# Interface mutations in a nanobody directed at a DUF309 protein

The target was a bacterial DUF309 domain-containing protein, with the sequence: MLPDPWVERAWEIHRQLECLPVGTILKATVWLEERHRKAPHWKTAVAIALHYLVLAIREEGQAHADMIEEYLFRAVRWREAAILRLNEICPPTVRQGSGISCGH

The starting nanobody, numbered sequentially along its chain, was: QVQLQESGGGLVQTGGSLRLSCKASGRISNFFRMAWSRQAPGKQREFVASIIIAFGFPYYSGSVKGRFTVSRDNAKETVYLQMNDLKPEDSAVYYCAADKMTPRIRPPGTFDYWGRGTQVTVSS

The two are predicted to dock like this:
């Protein structure tokens, strides 16, 4: 079930941050959302999506079903936003066909 | 109109295993999530497991965690529920459900589409 690269990355981050309380991760997520609102960027959107996935991983251990579903919904939405932003700056044909790395 | 069809139910002894399938008439990649719920006679329908389609991310109720596994097969447009170490209290009609991505928050356990259900009976 864990071949998805976003979920794999979220598990890595979860293990790295396991000493932090859930509330600290939530505050960081809110801060990133505000940063993205002021200056939208695909890297910020990726970070937000990954933080919501980490929050979902953490809440599964606490059996808060409605919170888990909400975090996963937000993770899906922010993944979509990240892809959209990346494609605006670096279209797939430019990334794949020329070997040129777009400015990130 | 999306249709969901469950299969794989039956009679099994305590400690046994069953695998339920839920085949969608359309692409499951169009759904936000798919889920399994169950209902025993005279009881309310209860959540069993769900999977967020985009991530393949599963979530389980406390009563089945560690025994049941939900998974997806996008090529077959199917979601599975592998049920191990079955107990008599797992006996129920099992329903497949799905919802589409929506901007609105929904009450827990509400879904856009429901299957007709498949009976699972676990004998002592």
């Amino acid at each position: 079930m864990l071949p998805d690269p976003w979920v794999e990355r979220a598990w890595e981050i979860h293990r790295q941050l396991e000493c932090l309380p859930v509330g600290t991760i939530l505050k960081a997520t809110v801060w990133l959302e505000e940063r993205h609102r002021k200056a939208p960027h695909w890297k910020t959107a990726v970070a937000i999506a990954l933080h919501y996935l980490v929050l979902a991983i953490r809440e599964e251990g606490q059996a808060h079903a409605d919170m888990i579903e909400e975090y996963l919904f937000r993770a899906v939405r922010w993944r979509e936003a990240a892809i959209l932003r990346l494609n605006e700056i670096c279209p797939p044909t430019v990334r794949q066909g020329s070997g040129i790395s777009c400015g990130h | 109109q999306v249709q969901l069809q469950e299969s794989g139910g039956g009679l099994v002894q305590t400690g046994g295993s069953l695998r339920l399938s839920c085949k969608a008439s359309g692409r499951i990649s169009n759904f936000f999530r798919m889920a399994w719920s169950r209902q025993a006679p005279g009881k309310q329908r209860e959540f069993v497991a769900s999977i967020i389609i985009a991530f393949g991310f599963p979530y389980y109720s406390g009563s089945v965690k560690g025994r049941f596994t939900v998974s997806r097969d996008n090529a077959k447009e199917t979601v599975y529920l592998q049920m191990n170490d079955l107990k008599p209290e797992d006996s129920a009609v099992y329903y497949c459900a799905a919802d589409k991505m929506t901007p609105r928050i929904r009450p827990p356990g509400t879904f856009d589409y429901w299957g007709r259900g498949t009976q699972v009976t676990v004998s002592s």

All structures and binding outcomes described here were predicted computationally, and none was measured experimentally.

## 1. I105L

The first mutant carried I105L in CDR3, and its predicted binding was essentially unchanged from that of the starting design. I105 had made no consistent contact with the target, and the leucine only grazed target E70. Exchanging two similar aliphatic side chains at the edge of the interface apparently mattered little, and the mutation was not kept.

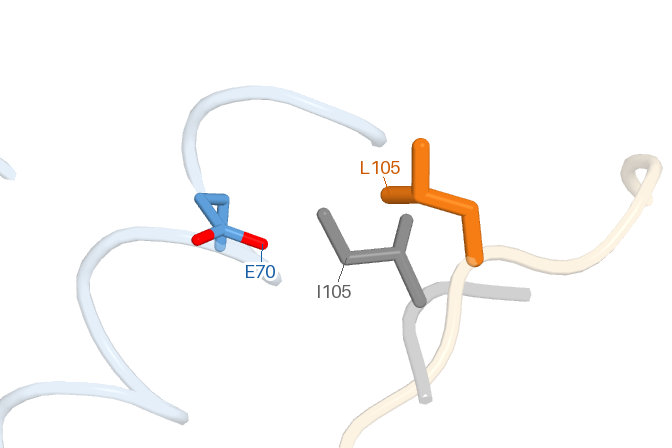
I105L beside target E70, with the old side chain in gray, the new one in orange and the target in blue. Only one of the repeated predictions is pictured each time, with dashes for its possible hydrogen bonds; the description keeps to bonds found in a majority of the models.

## 2. R33G

With R33G in CDR1, the nanobody was predicted to bind far worse than the starting design. R33 had formed a salt bridge with E69, on a target helix, and without it the model could not place the nanobody reliably. Glycine removed the positive charge and may also have loosened the loop. The arginine was retained.

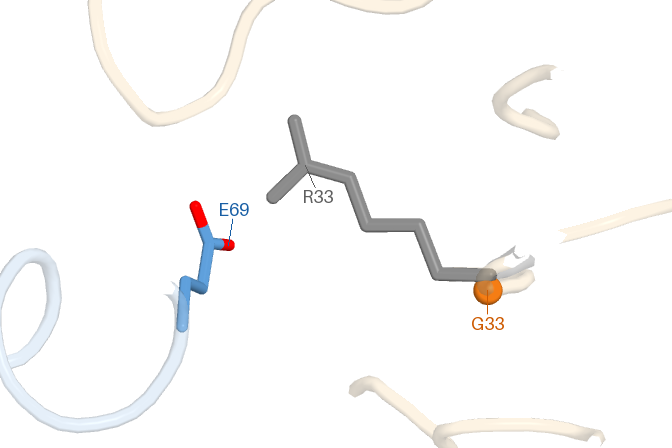
R33G shown with target E69.

## 3. A54E/G56V/F57I

The CDR2 mutant A54E/G56V/F57I was much less likely to bind, by the model, and was discarded. In the starting design, A54 had made a backbone hydrogen bond to target R79, G56 had brushed target M1, and F57 had rested against target V7, A56, I57 and L72. The mutant gave no dependable complex. Removing an aromatic ring from that hydrophobic patch was a plausible cause, but the three mutations could not be separated.

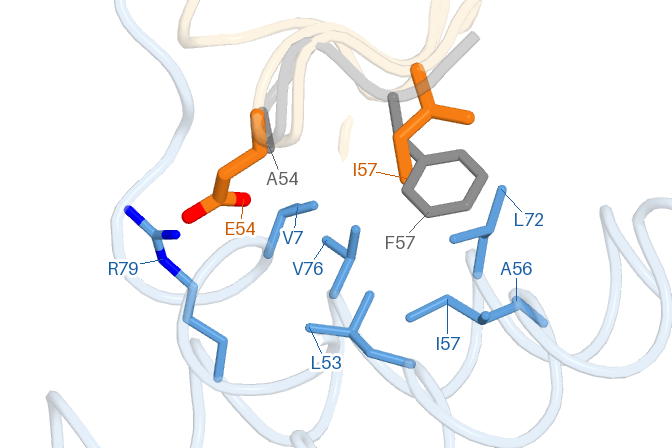
A54E and F57I among target V7, L53, A56, I57, L72, V76 and R79.

## 4. Y59E

Predicted binding was reduced by Y59E in CDR2, so the starting design remained the best so far. The tyrosine had lain against target A65 and I68, whereas the glutamate found no lasting partner, and binder F57 lost its contact with target I57. A new salt bridge between binder R72 and target D4 did not compensate. A carboxylate was probably a poor substitute for a ring on this nonpolar surface.

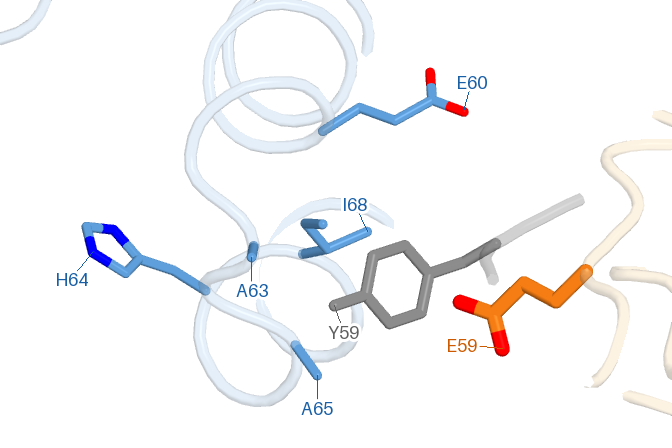
Y59E near target E60, A63, H64, A65 and I68.

## 5. D99K

The CDR3 mutant D99K was predicted to bind better and became the best design so far. D99 had lacked a stable target contact, but the lysine formed a salt bridge with target E69, already the partner of binder R33. Reversing the charge presumably suited this acidic site.

Binder F32 and I105 also gained packing against E69, as did A54 against target R79. The improvement came despite the loss of contacts from binder F55, F57 and Y59 to target V7, L72 and A65, respectively.

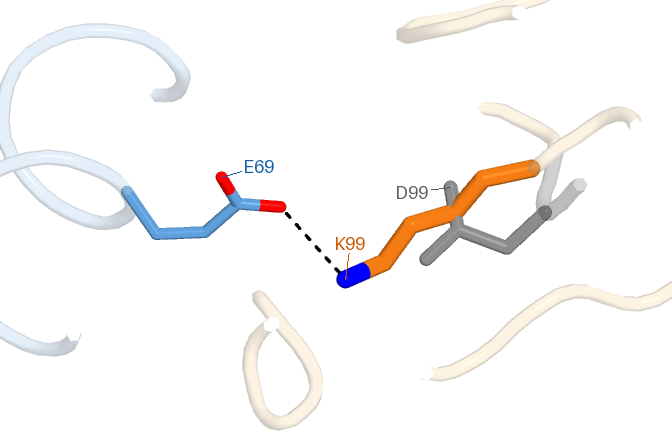
D99K shown with target E69.

## 6. F32L

Adding F32L, in CDR1, to the D99K design greatly reduced predicted binding, and the mutation was dropped. F32 had covered E69, L72, F73 and V76 along one face of a target helix. With leucine, no reliable binding arrangement emerged. Leucine is hydrophobic but smaller and not planar, which suggested that the site needed more than a nonpolar side chain.

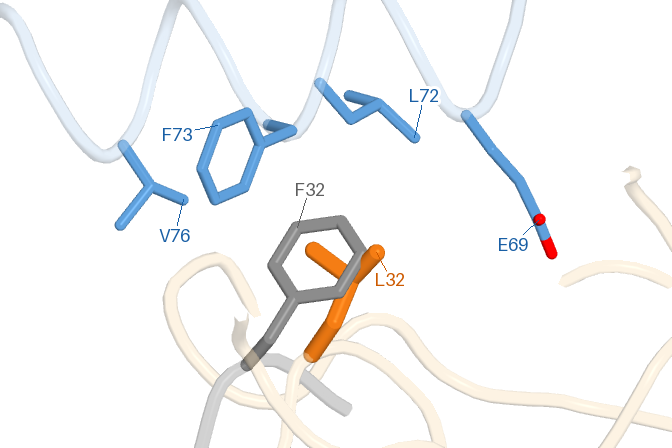
F32L with target E69, L72, F73 and V76.

## 7. F32R

F32R, at the same position, was predicted to bind far worse than the D99K design and was also rejected. Arginine might in principle have paired with target E69, but the model could not settle on a complex. The rest of the site, target L72, F73 and V76, was hydrophobic, and burying a charge there was probably costly.

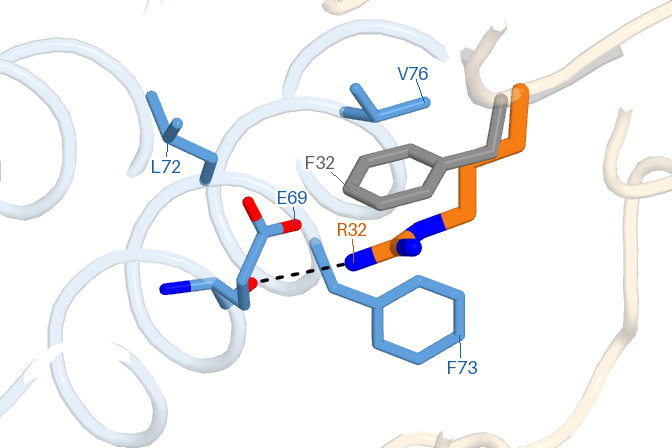
F32R beside target E69, L72, F73 and V76.

## 8. F32M

The mutation F32M made the nanobody much less likely to bind, by the model, and F32 was retained. Methionine is flexible and can adapt to many nonpolar surfaces, yet the nanobody's placement was again uncertain. Together, the three substitutions suggested that the broad, flat phenyl ring fitted this helical face in a way that neither an aliphatic nor a charged chain reproduced.

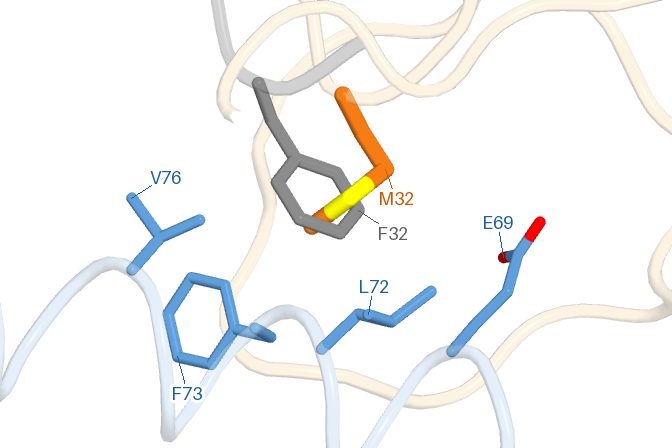
F32M among target E69, L72, F73 and V76.

## 9. R33N/F57D/R104H

Predicted binding fell sharply with R33N/F57D/R104H, which altered all three CDRs and was not kept. In the best design so far, R33 had paired with target E69, F57 had packed against target V7 and I57, and R104 had only skimmed target F73. No trustworthy structure was obtained for the mutant. Losing the salt bridge and placing an aspartate on a hydrophobic patch could each have been damaging, although neither was isolated here.

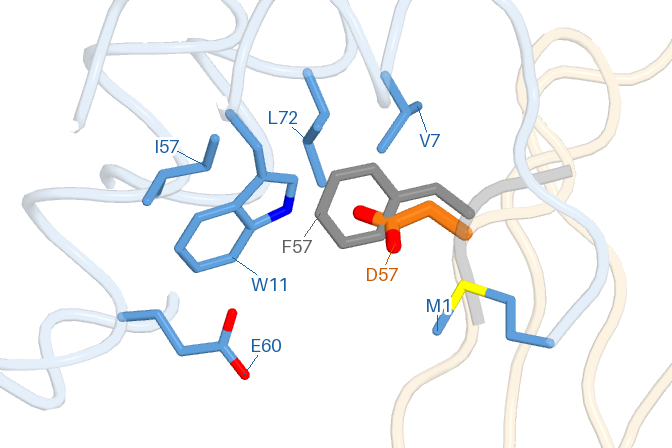
F57D with target M1, V7, W11, I57, E60 and L72.

## 10. I52L/K99E/I105L

The mutant I52L/K99E/I105L was predicted to bind far worse than the D99K design and was set aside. I52, in CDR2, had contacted target L72, while in CDR3 K99 had paired with target E69 and I105 had leaned on target E69 and F73. The new contacts could not be assigned with confidence. K99E probably replaced attraction to E69 with repulsion, though the altered branching at positions 52 and 105 may have contributed.

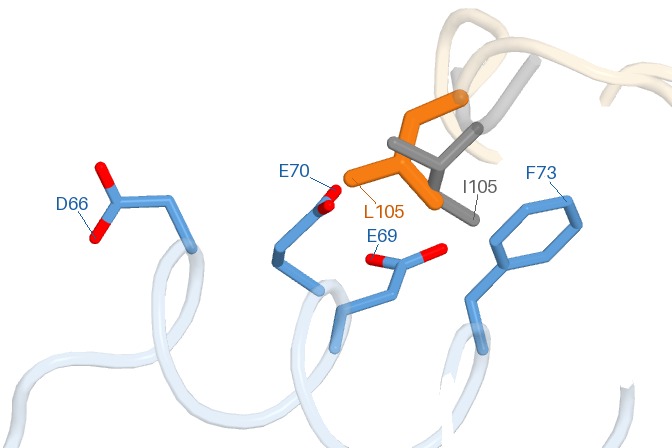
I105L near target D66, E69, E70 and F73.

## 11. Y59F

Y59F, which removed a hydroxyl group from CDR2, left the nanobody less likely to bind, by the model, and tyrosine was retained. In the D99K design Y59 had touched target L72, and the phenylalanine reached both L72 and I68, so the local contacts did not explain the decline. Elsewhere, binder A54 lost its packing against target R79, and binder P108 lost target A65 and E69. The nanobody may therefore have sat somewhat differently on the target.

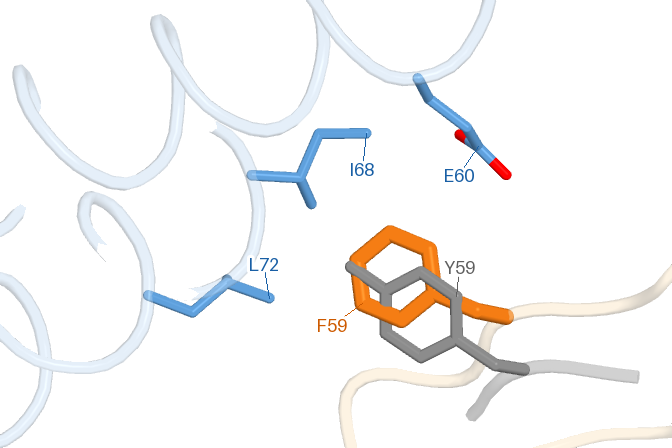
Y59F beside target E60, I68 and L72.

## 12. F55L/F57L/K99N

Combining F55L/F57L/K99N greatly reduced predicted binding, and the D99K design remained the best so far. In CDR2, F55 had nestled among target W6, L53, A75, V76 and R79, and F57 had met target V7 and I57. The mutant had no well-defined position on the target. The leucines probably filled these sites less completely, and a neutral asparagine could not preserve the salt bridge from K99 to target E69, but the share of each was unknown.

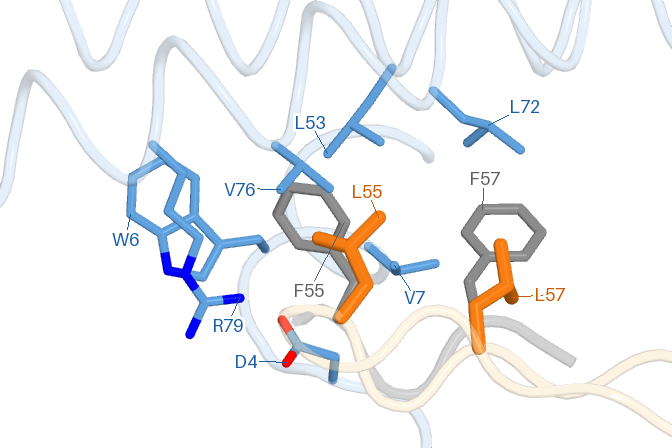
F55L and F57L among target D4, W6, V7, L53, L72, V76 and R79.

## 13. M101Y/R104T/I105L

Predicted binding was improved by M101Y/R104T/I105L in CDR3, and these mutations joined D99K in the best design so far. Y101 kept the methionine's packing against target F73, V76 and R77, extended it to E80, and hydrogen-bonded to R77 and E80. T104, like the arginine before it, only grazed target F73. L105 lay against target E70 and F73, where isoleucine had met E69 and F73.

Elsewhere, binder R33 added packing against target E69, F55 regained target V7, and A54 exchanged packing for a backbone hydrogen bond to target R79, while P108 lost target A65 and E69. Tyrosine, a ring with a polar tip, seemed well suited to the boundary between hydrophobic and charged surface. It was not tested alone, however, so the gain could be assigned only to the combination.

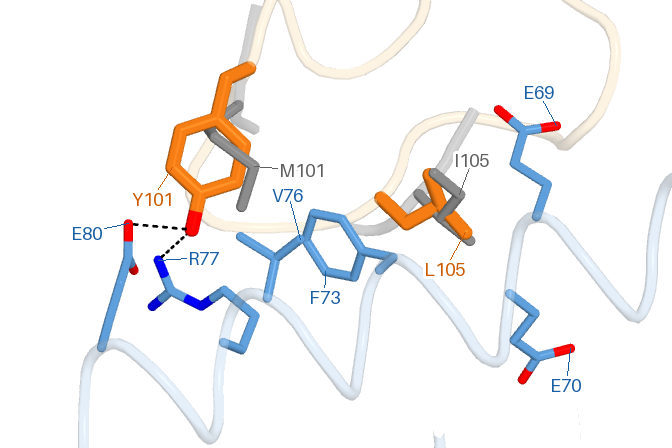
M101Y and I105L with target E69, E70, F73, V76, R77 and E80.

## 14. F57I

With F57I alone added in CDR2, this design was predicted to bind far worse, and the mutation was rejected. The phenylalanine had spanned target V7, A56, I57 and L72, whereas the isoleucine reached only V7. Also lost were the packing of binder R33 against target E69, that of binder Y59 against target A65, and the backbone hydrogen bond from binder A54 to target R79. The shorter, branched side chain apparently could not span the patch, and may have unsettled neighboring contacts.

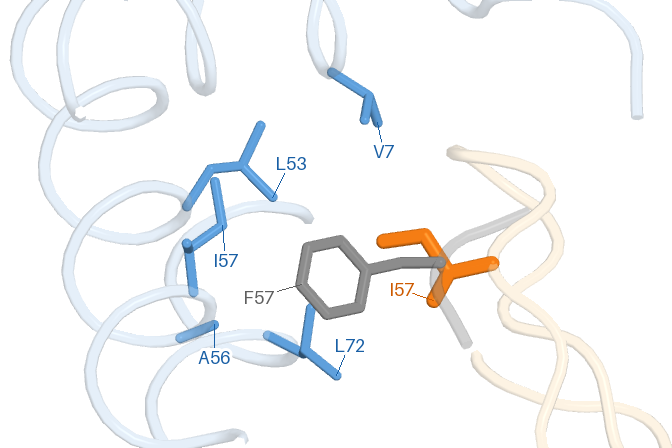
Binder F57I among target V7, L53, A56, I57 and L72.

## 15. F55Y/Y101D/P108I

By the model, F55Y/Y101D/P108I was much less likely to bind than the best design so far, and it was not carried forward. In CDR2, Y55 kept the phenylalanine's contacts and added a hydrogen bond to the backbone of target A75. In CDR3, D101 traded the tyrosine's packing and hydrogen bonds for a salt bridge with target R77, which brought its negative charge close to target E80. I108 contacted target E69 and F73, where proline had touched D66.

Binder T102 gained a backbone hydrogen bond to target R77, but K99 lost its salt bridge with target E69, and A54 and F57 lost target V76 and V7, respectively. Charge repulsion and the lost contacts probably outweighed the new interactions, although no single mutation could be blamed.

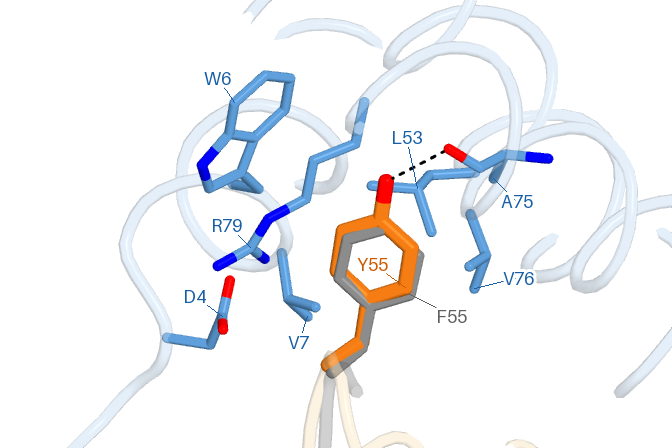
F55Y with target D4, W6, V7, L53, A75, V76 and R79.

## 16. F32Q/F55E/K99R

The mutant F32Q/F55E/K99R showed greatly reduced predicted binding and was discarded. F32 had covered the helical face around target L72 and F73, F55 had occupied the largely hydrophobic site around target W6, L53 and V76, and K99 had paired with target E69. The model gave no convincing complex for the mutant. Since arginine preserved the charge at position 99, replacing both rings with polar side chains seemed the likelier cause, though this was not tested separately.

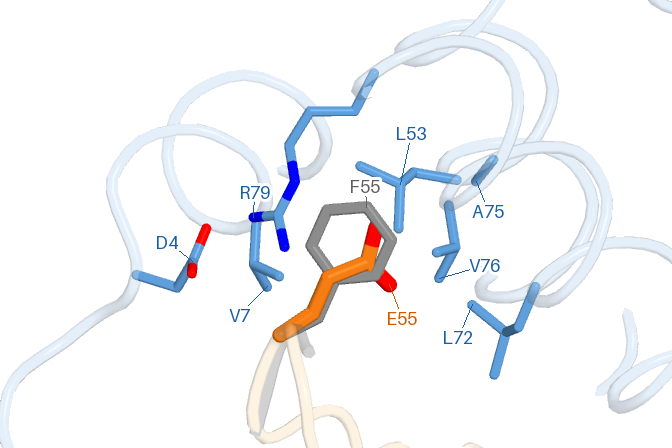
F55E, laid onto the earlier design's pose, with target D4, V7, L53, L72, A75, V76 and R79.

## The final design and the target's preferences

The best design overall was mutant 13, which carried D99K/M101Y/R104T/I105L. It was predicted to bind far better than the starting nanobody, and its interface was modelled with confidence.

Its sequence was: QVQLQESGGGLVQTGGSLRLSCKASGRISNFFRMAWSRQAPGKQREFVASIIIAFGFPYYSGSVKGRFTVSRDNAKETVYLQMNDLKPEDSAVYYCAAKKYTPTLRPPGTFDYWGRGTQVTVSS

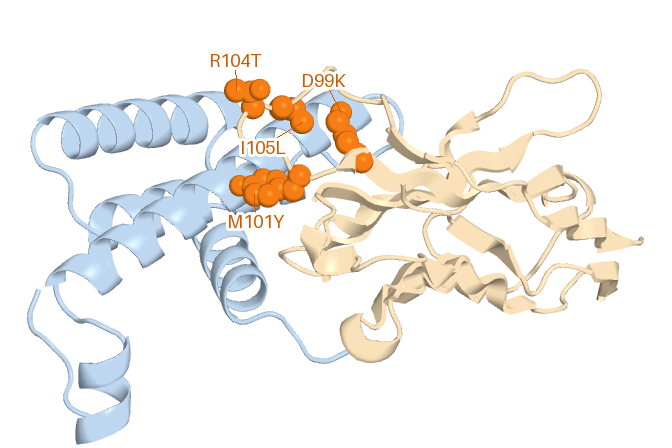
The whole final complex, with the target in pale blue, the binder in pale orange and the side chains that differ from the start as orange spheres.

The predictions favored a binder that laid aromatic rings across the target's hydrophobic helical surface. Binder F32 covered target L72, F73 and V76, F55 occupied the site around target W6, V7 and L53, and F57 spanned target V7, A56, I57 and L72. Single mutations supported phenylalanine at positions 32 and 57 and tyrosine at 59, whereas the case for F55 rested on its contacts and on combined mutations.

Around this core, the predictions favored positive side chains at binder positions 33 and 99, both paired with target E69. They also favored the CDR3 combination that placed Y101 against target R77 and E80 and L105 against target E70 and F73. Backbone hydrogen bonds from binder A54 and G109 to target R79 and E69, and a salt bridge from framework K65 to target E60, added polar contacts. The changes to avoid, by the model, were smaller or polar replacements for the core rings, loss of positive charge beside target E69, and acidic side chains facing the hydrophobic surface or target E69 and E80.